Swapping side chains on a nanobody against a YbaK domain protein

The starting design is a nanobody modelled against a YbaK/aminoacyl-tRNA synthetase-associated domain-containing protein from Actinomycetes, with all three of its CDR loops touching the target. Every structure and outcome here is computed, and none is measured.

Target sequence: MENPSRTPPPLPPAAALLAAVGVEFVVHRHVEIRTEADIRERTGFTPENIKNSLRTMAFTAGHETLALAAIPGLERLRYGRLAAALGVSRSALKPADEAGLARLGMECGGVSPVCGDPSVTVVFDAAVLRMGRVLFGSGRPDSTVEADAAELIRIVPGAIVTDITST

Starting nanobody: QVKLQQSGGGLVQPGGSLRLSCAASESISRFLVLGWYRQAPGNQRELVATIIFNDDTRYADSVKGRFTISRDNAKNTVYLQMNNLEPGDTAVYYCNLFRSYGRSGNGNYWGQGTQVTVSS

Folding the sequences together gives this model.
């Protein structure tokens, strides 16, 4: 027996964490997503898939603190509510650039709510708790992860759940 | 570099108990997921139990109700209490500590392995 241990093929960052915890998930491979339109037009995801997805956005929240916001894919983020949840003014809340995403271990088009760094606050919109199985960013632009939304909230150490959408 | 030292295995009869230990060279509270895996000869390594930062636990179906994962942060040690052992539990058991560093990627650290043999 030359090598008794075998690991699965490399997983994208979000899936690696889910696997480490033992949460069931699916990885969907697709072309790179560079724009929001790419999701609708180039991934093969249906409108129902997109309805049952999370849109995750990365921010700096003053003093180079990183934060993530995860909302239902058809909803609109309320910046004022996100800022309040993070304890910062709206003016301190800025979209993360590529350098910020690199600090999260993520790439543009692949931002994930599944972040294992406890210093990063991840704000989930309250509606996410009721969505069941959802699609979400993997950390890479050419794959999407599917898992139960409540499991994501359970395993993310920086998770906060509150209303951050228009509705 | 995190070092993990395992102990506690051995030979037992069916129905017996063992407790595995995994002592870390640094604080285990810095890890997001602590876990135990096992590998029988000719098989792939399989996840047995995990405990996460808030002490939630998860178990493989084959061990639920018989095995308990726990930790002692003061001793930097993760435990697996194995009760009512069966011949099918015979394997090398590995502890695993996992954390995410963001930019630096993930830290995934393994113990050296501990043989558990359930005779019959």
């Amino acid at each position: 027996m030359e090598n008794p241990s075998r690991t699965p093929p490399p997983l994208p960052p979000a899936a690696a964490l889910l696997a480490a915890v033992g949460v069931e998930f699916v990885v969907h491979r697709h072309v790179e997503i560079r724009t929001e339109a790419d999701i609708r037009e180039r991934t093969g995801f249906t409108p129902e898939n997109i309805k049952n997805s999370l849109r995750t956005m990365a921010f700096t929240a003053g003093h180079e603190t990183l934060a993530l916001a995860a909302i239902p894919g058809l909803e609109r983020l309320r910046y004022g509510r996100l800022a309040a949840a993070l304890g910062v003014s709206r003016s301190a809340l800025k979209p993360a650039d590529e350098a910020g995403l690199a600090r999260l271990g993520m790439e543009c088009g692949g931002v994930s709510p599944v972040c294992g760094d406890p210093s990063v606050t991840v704000v989930f919109d309250a509606a996410v708790l009721r969505m069941g199985r959802v699609l979400f960013g993997s950390g890479r632009p050419d794959s999407t992860v599917e898992a139960d939304a409540a499991e994501l909230i359970r395993i993310v150490p920086g998770a906060i759940v509150t209303d951050i959408t228009s509705t | 570099q995190v070092k993990l030292q395992q102990s506690g295995g051995g030979l037992v009869q069916p129905g017996g108990s063992l407790r595995l230990s995994c002592a870390a060279s640094e604080s285990i509270s810095r890890f997001l997921v602590l876990g135990w895996y096992r590998q029988a000869p000719g098989n792939q390594r399989e996840l047995v139990a995990t405990i996460i930062f808030n002490d939630d636990t998860r178990y493989a179906d084959s061990v639920k109700g018989r095995f308990t994962i726990s930790r002692d942060n003061a001793k930097n040690t993760v435990y697996l209490q194995m009760n009512n052992l069966e011949p099918g539990d015979t394997a090398v058991y590995y502890c695993n500590l996992f954390r995410s560093y963001g930019r630096s990627g993930n830290g995934n650290y393994w113990g050296q392995g501990t043989q558990v043999t359930v005779s019959s």

Numbering runs sequentially along each chain, not by an antibody scheme. The nanobody's Leu32 and Val33 (CDR1), Thr50 and Ile52 (CDR2) and Phe98 (CDR3) gather around a target helix bearing Ala16, Leu17, Ala20 and Val21. Its Phe53 lies on target residues Ile155 to Pro157, while its Asp56 and Arg58 form salt bridges with target Arg154 and Glu151, respectively. In CDR3, Ser100 rests on target Gly116, and Arg103 meets the target's own Arg103. Each step makes one or more swaps in the running best, initially this design.

1. Problem: What does Tyr101Pro do in CDR3, where the tyrosine has no lasting contact with the target? Solution: Predicted affinity is essentially unchanged, and the starting design remains the running best. Proline finds no steady partner either, which suggests that the aromatic ring contributes little and that the loop tolerates a stiffer backbone.

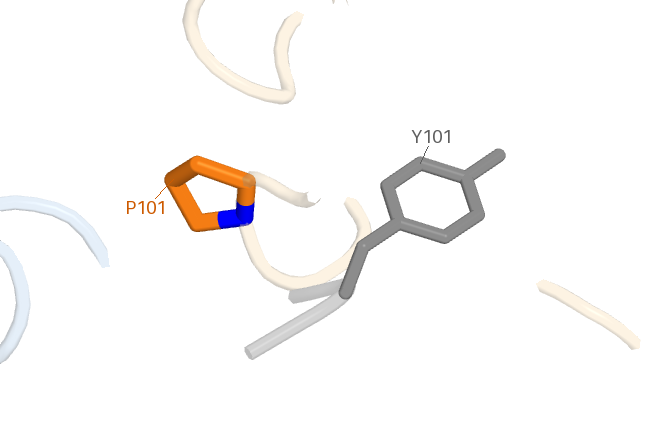
Tyr101Pro, with the old side chain gray and the new one orange as in all close-ups; target residues, otherwise blue, are too distant to be drawn here. The close-ups each come from a single predicted structure, whose polar contacts are dashed; the text counts only contacts that most of the models share.

2. Problem: Asp56 in CDR2 forms a salt bridge with target Arg154, so how does Asp56Glu fare? Solution: The variant underperforms badly in silico and is dropped. The model cannot place it reliably on the target. Glutamate keeps the charge and adds just one methylene, and the contacts do not explain so large a loss.

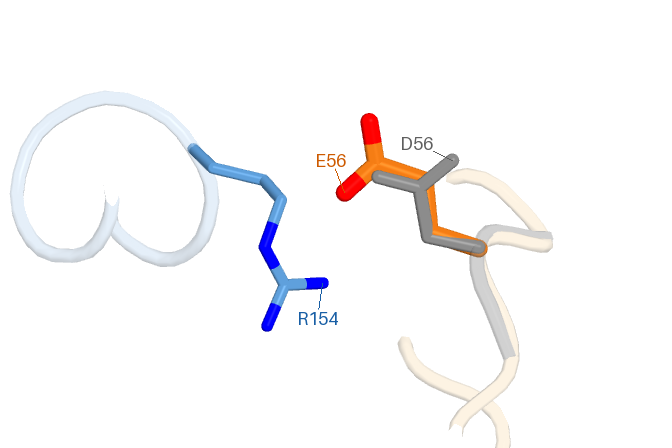
Asp56Glu beside target Arg154, with the variant laid onto the earlier pose.

3. Problem: What follows from Ser100Gln, where the CDR3 serine rests against target Gly116? Solution: The design is predicted to bind better and becomes the running best. Gln100 hydrogen-bonds to the backbone of target Pro13 and Gly116, and the two Arg103 residues no longer hold their positive charges close together. The longer side chain probably brings its amide to backbone groups beyond serine's reach.

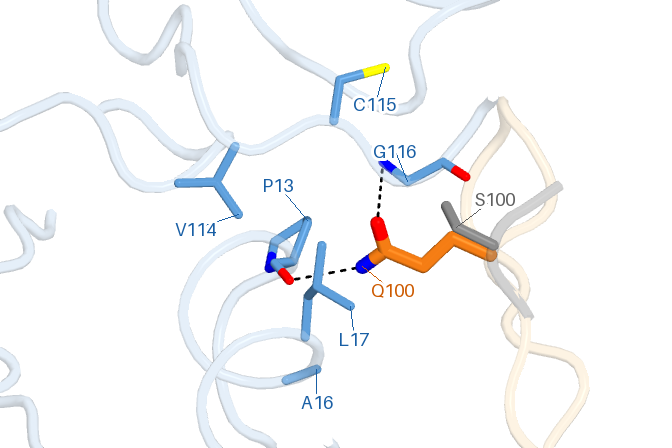
Ser100Gln among target Pro13, Leu17, Cys115 and Gly116.

4. Problem: How does Leu32Phe/Val33His/Gly102Ile fare? Leu32 touches target Leu17, Gly116 and Pro157, Val33 covers target Ala20 and Val21, and Gly102 in CDR3 grazes target Ala102 to Gly105. Solution: By the model, this variant is far less likely to bind, and it is discarded with no dependable placement. Two rings may crowd the helix, or the loop may need glycine's flexibility; the swaps cannot be judged separately.

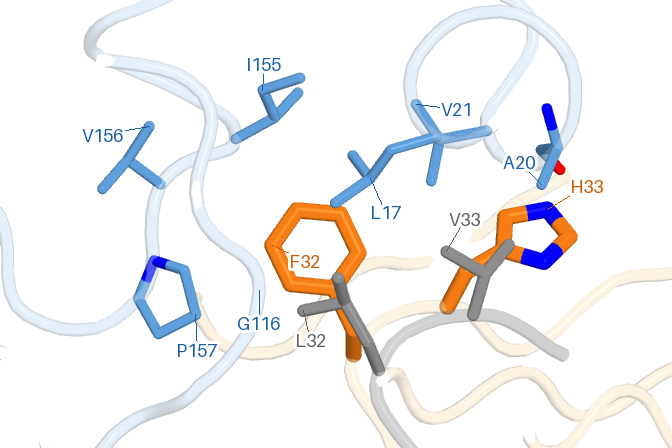
Leu32Phe and Val33His near target Leu17, Ala20, Val21 and Pro157.

5. Problem: What about Thr50Arg/Gln100Ser/Gly102Asn? Thr50 touches target Val21 and hydrogen-bonds to its backbone, Gln100 bonds to target Pro13 and Gly116, and Gly102 skims target Ala102 to Gly105. Solution: Predicted affinity decreases sharply, so the running best stands. No convincing complex emerges. Undoing step 3 plausibly costs something, and a long, charged arginine may fit poorly against the valine, but no swap is isolated.

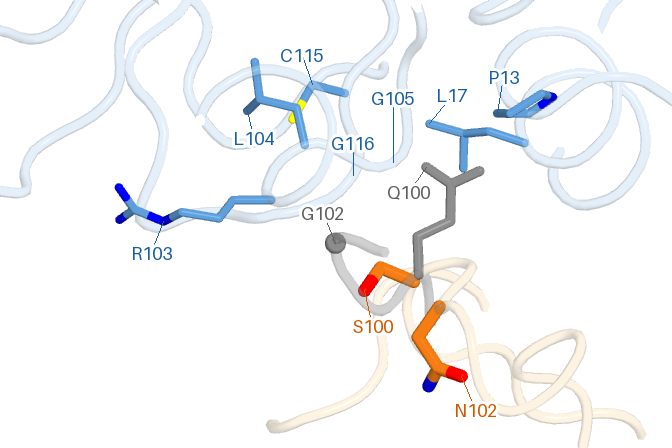
Gln100Ser and Gly102Asn on the earlier pose, near target Pro13, Leu104, Gly105 and Gly116.

6. Problem: What comes of Asp56Glu/Phe98Val/Tyr101Pro? In the running best, Asp56 only brushes target Arg154, Phe98 lies on target Leu17 and Ala20, and Tyr101 has no stable partner. Solution: This design outperforms the running best in silico and replaces it, carrying all three swaps forward.

Glu56 forms a salt bridge with target Arg154, Val98 touches target Ala20, and Pro101 makes a backbone-to-backbone hydrogen bond with target Gly105. Leu32 gains contact with target Val21, while Arg58 and Gln100 gain hydrogen bonds to the backbone of target Val21 and Leu104, respectively. Thr50 lets go of target Val21, and Ile52 of target Ile155.

A smaller residue at 98 may let the loops settle differently, but no single swap can take the credit. On the starting design, Asp56Glu alone is very unfavorable and Tyr101Pro is neutral, so context evidently matters.

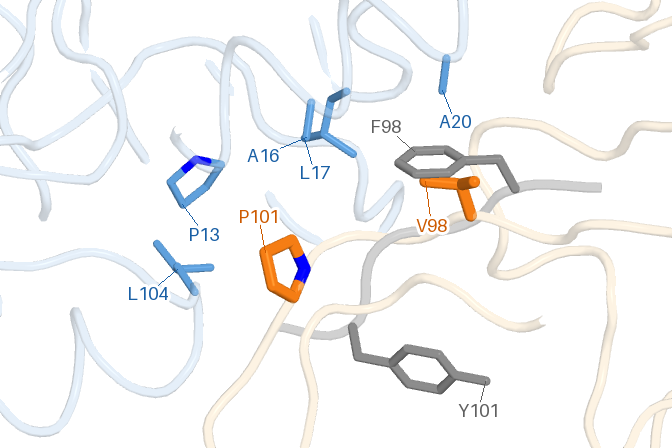
Phe98Val and Tyr101Pro with target Pro13, Leu17, Ala20 and Leu104.

7. Problem: How does Phe53Val/Val98Ile/Pro101Ala compare, given that Phe53 covers target Ile155 to Pro157, Val98 touches target Ala20, and Pro101 bonds to target Gly105? Solution: It is far inferior by the score and is set aside, its position on the target uncertain. Valine offers much less hydrophobic surface than a phenyl ring and alanine loosens the loop, either of which could matter, as could the extra bulk at 98.

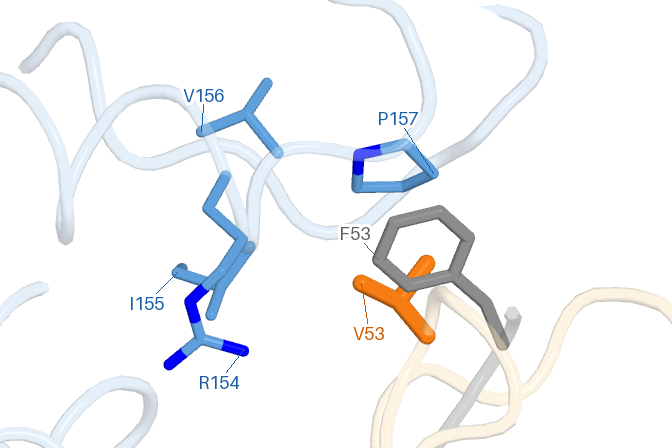
Phe53Val on the earlier pose, beside target Ile155, Val156 and Pro157.

8. Problem: What happens with Asn54Pro/Val98Leu/Gln100Asn? Asn54 in CDR2 grazes target Arg154, and Val98 touches target Ala20. Gln100 bonds to the backbone of target Leu104 and Gly116 and lies along target Cys115 to Asp117. Solution: The variant is predicted to bind worse and is not kept. It docks differently, with Pro54 faintly touching target Arg130, Leu98 on target Ile153 and Arg154, and Asn100 bonded to the backbone of target Val161. The shorter amide may be unable to hold the original site, though the other swaps could also drive the move.

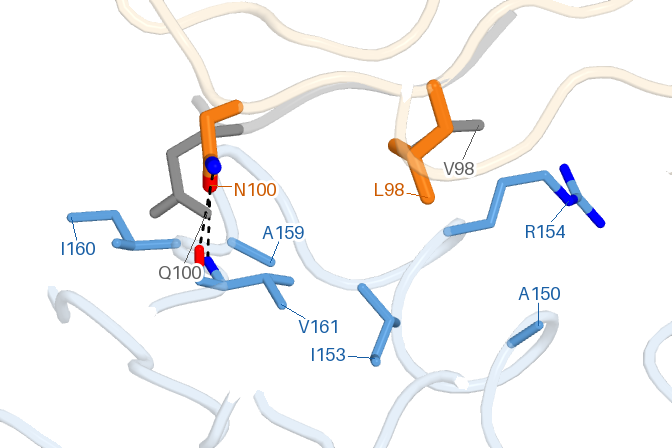
Gln100Asn and Val98Leu in the new pose, near target Ile153, Arg154 and Val161.

9. Problem: Glu56 pairs with target Arg154, so what is the effect of Glu56Arg? Solution: Predicted affinity decreases steeply, and glutamate stays. Arg56 touches target Val21 and sits close to the positive Arg154. The nanobody shifts, its Leu32 leaving target Leu17, Val21 and Pro157 for Pro13. Turning a charge attraction into repulsion is the likely cause.

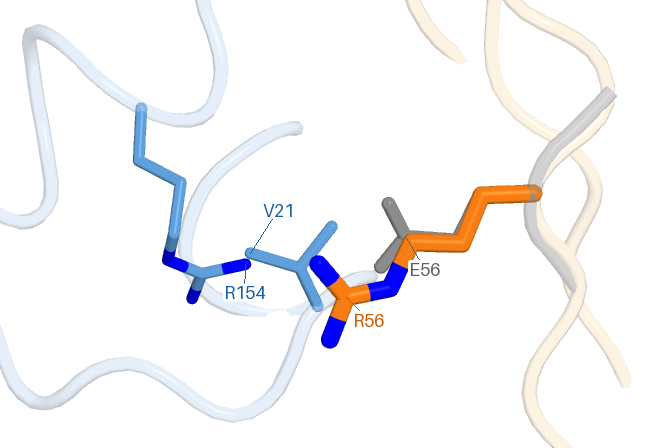
Glu56Arg with target Val21 and Arg154.

10. Problem: What does Pro101His do, where the proline's backbone hydrogen-bonds to target Gly105? Solution: The model finds binding much less likely and settles on no trustworthy arrangement, so proline is retained. Histidine could in principle make the same backbone bond, so proline may be holding CDR3 in a suitable shape. That need would be particular to this design, since tyrosine serves equally well in step 1.

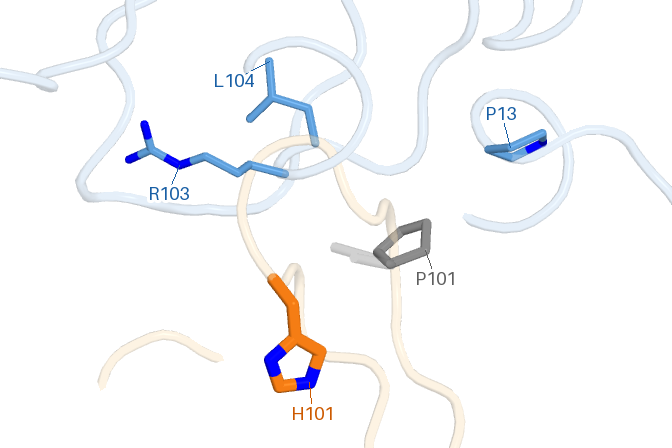
Pro101His on the earlier pose, near target Pro13, Arg103 and Leu104.

11. Problem: How does Arg103Asn fare, when this CDR3 arginine bonds to the backbone of target Ala99 and Ala102 and rests on the latter? Solution: The two designs are about level by the score, and the running best is unchanged. Asn103 lies against target Arg103, and the nanobody's Arg58 loses its bond to target Val21. The lost hydrogen bonds seem dispensable, perhaps because water can satisfy the same groups.

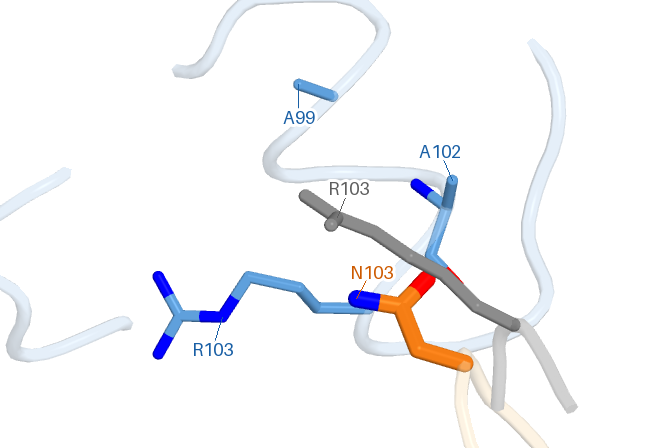
Arg103Asn beside target Ala99, Ala102 and Arg103.

12. Problem: What results from Arg30Leu/Arg58Thr/Gln100Leu? Arg30 in CDR1 skims target Gly116 and Pro118, Arg58 bonds to the backbone of target Val21, and Gln100 to that of target Leu104 and Gly116. Solution: The variant heavily underperforms in silico and is abandoned without a credible docking. Leucine's side chain cannot replace glutamine's hydrogen bonds, a plausible cause, though the two lost arginines may share the blame.

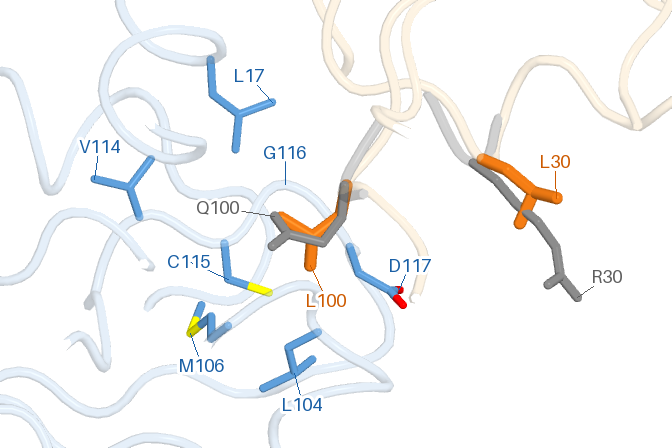
Gln100Leu and Arg30Leu on the earlier pose, near target Leu104, Cys115, Gly116 and Asp117.

13. Problem: What about Arg30Gln, at a residue that only grazes target Gly116 and Pro118? Solution: Predicted binding holds about steady, and the swap is not adopted. Glutamine brushes the same residues, suggesting that a positive charge matters little at this edge of the interface.

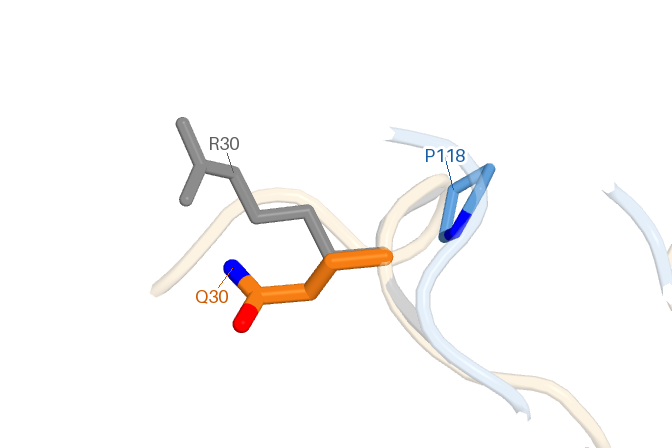
Arg30Gln near target Pro118.

14. Problem: How does Ser29Phe/Leu32Gln/Phe53Tyr turn out? Ser29 in CDR1 lightly touches target Pro118, Leu32 sits among target Leu17, Val21, Gly116 and Pro157, and Phe53 covers target Ile155 to Pro157. Solution: It is predicted to bind far worse and is rejected, with no well-defined complex. Polar groups at two largely hydrophobic contacts may be costly to bury, although the new ring at 29 is not ruled out.

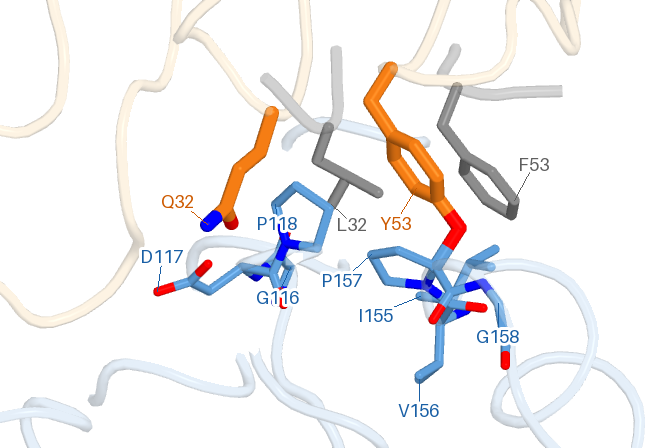
Phe53Tyr and Leu32Gln near target Gly116, Ile155, Val156 and Pro157.

15. Problem: What does Phe53Lys do to the ring's contact with target Ile155, Val156 and Pro157? Solution: There is a large decrease in predicted affinity, and phenylalanine stays. The model is unsure where the variant sits. This lone swap shows that the position matters: lysine probably covers the nonpolar patch poorly, and it brings a positive charge toward target Arg154.

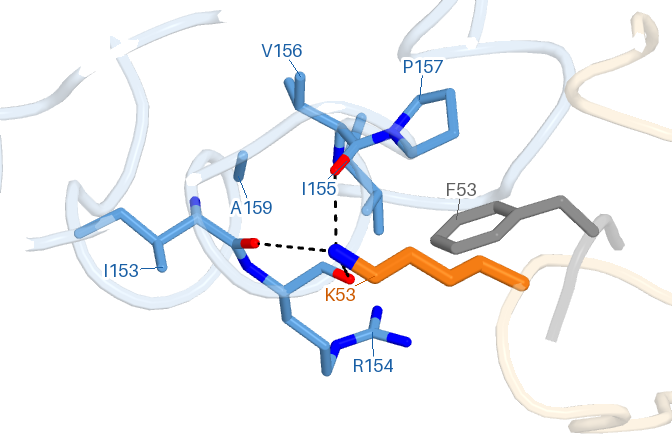
Phe53Lys beside target Arg154, Ile155, Val156 and Pro157.

16. Problem: What follows from Leu32Gly/Val33Ile/Gly102Arg? Leu32 contacts target Leu17, Val21, Gly116 and Pro157, Val33 lies on target Ala20 and Val21, and Gly102 brushes target Ala102, Arg103 and Gly105. Solution: Greatly inferior by the score, the variant is not carried forward, and its placement is unresolved. Removing the leucine side chain could leave a hollow, and the new arginine could repel target Arg103, but the swaps' separate effects are unknown.

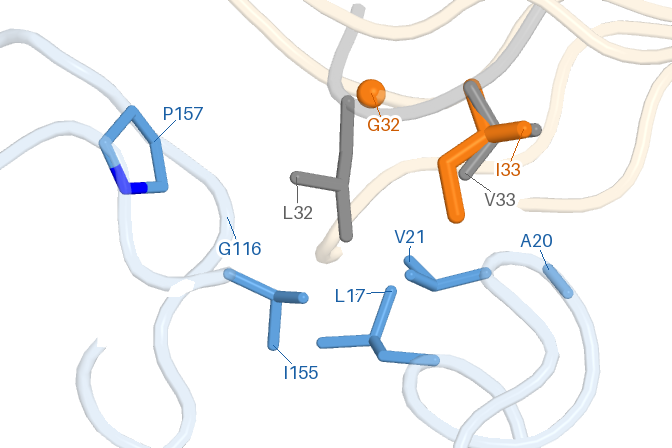
Leu32Gly and Val33Ile on the earlier pose, near target Leu17, Ala20, Val21 and Pro157.

17. Problem: How does Phe53Tyr/Gln100Ser/Arg103Ser fare? Phe53 covers target Ile155 to Pro157, Gln100 bonds to target Leu104 and Gly116, and the nanobody's Arg103 bonds to target Ala99 and Ala102. Solution: By the model it is much less likely to bind, so the running best holds. The nanobody shifts, and its Leu32 loses target Leu17, Val21 and Pro157. Tyr53 touches target Leu17 and Pro157 and bonds to the backbone of target Ile155, Ser100 touches only target Cys115, and Ser103 grazes target Gly105. Steps 3 and 11 suggest that losing the glutamine matters more than losing the arginine, while tyrosine's share is unclear.

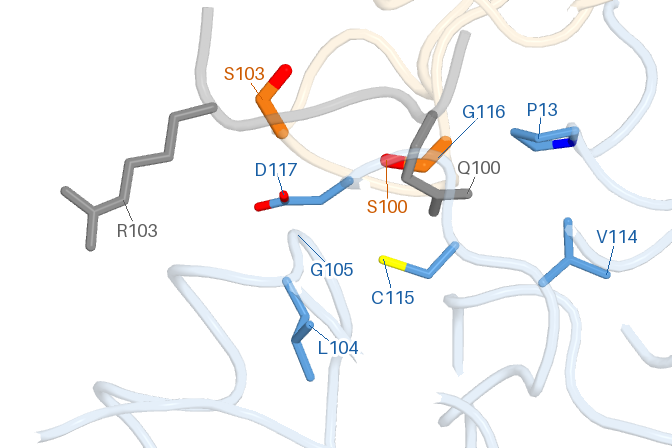
Gln100Ser and Arg103Ser near target Leu104, Gly105, Cys115 and Gly116.

The overall best is the design from step 6, carrying Asp56Glu/Phe98Val/Ser100Gln/Tyr101Pro. It is predicted to bind far better than the start, and its interface is modelled with confidence.

Final nanobody: QVKLQQSGGGLVQPGGSLRLSCAASESISRFLVLGWYRQAPGNQRELVATIIFNDETRYADSVKGRFTISRDNAKNTVYLQMNNLEPGDTAVYYCNLVRQPGRSGNGNYWGQGTQVTVSS

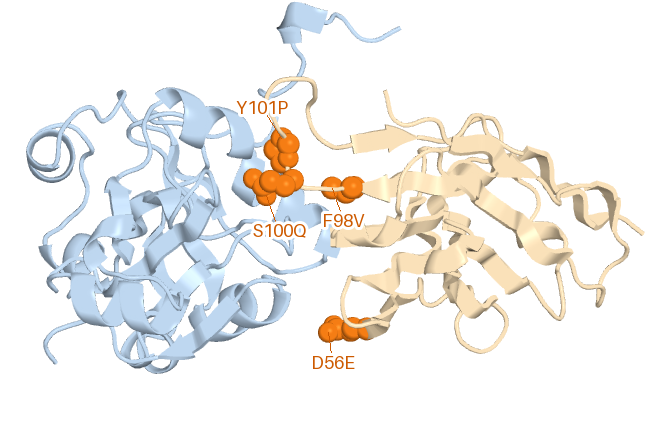
The final complex, with the target pale blue, the nanobody pale orange and the side chains that differ from the start as orange spheres.

The predictions favor nonpolar cover for the target's Leu17, Ala20 and Val21 and its Ile155 to Pro157 stretch. The nanobody supplies this with Leu32, Val33, Ile52, Val98 and the ring of Phe53, though of these only Phe53 is tested alone. They also favor glutamine at nanobody position 100 to reach the target backbone around Gly116, and glutamate at 56 facing target Arg154 and proline at 101 beside target Gly105, the last two only in the context of the final design. Positions 30 and 103 each tolerate a neutral amide.

The predictions argue against a positive charge at 53 or 56 and against histidine in place of Pro101. Less certainly, since these swaps come only in groups, they discourage resizing 32 and 33, making them polar, or replacing Gly102.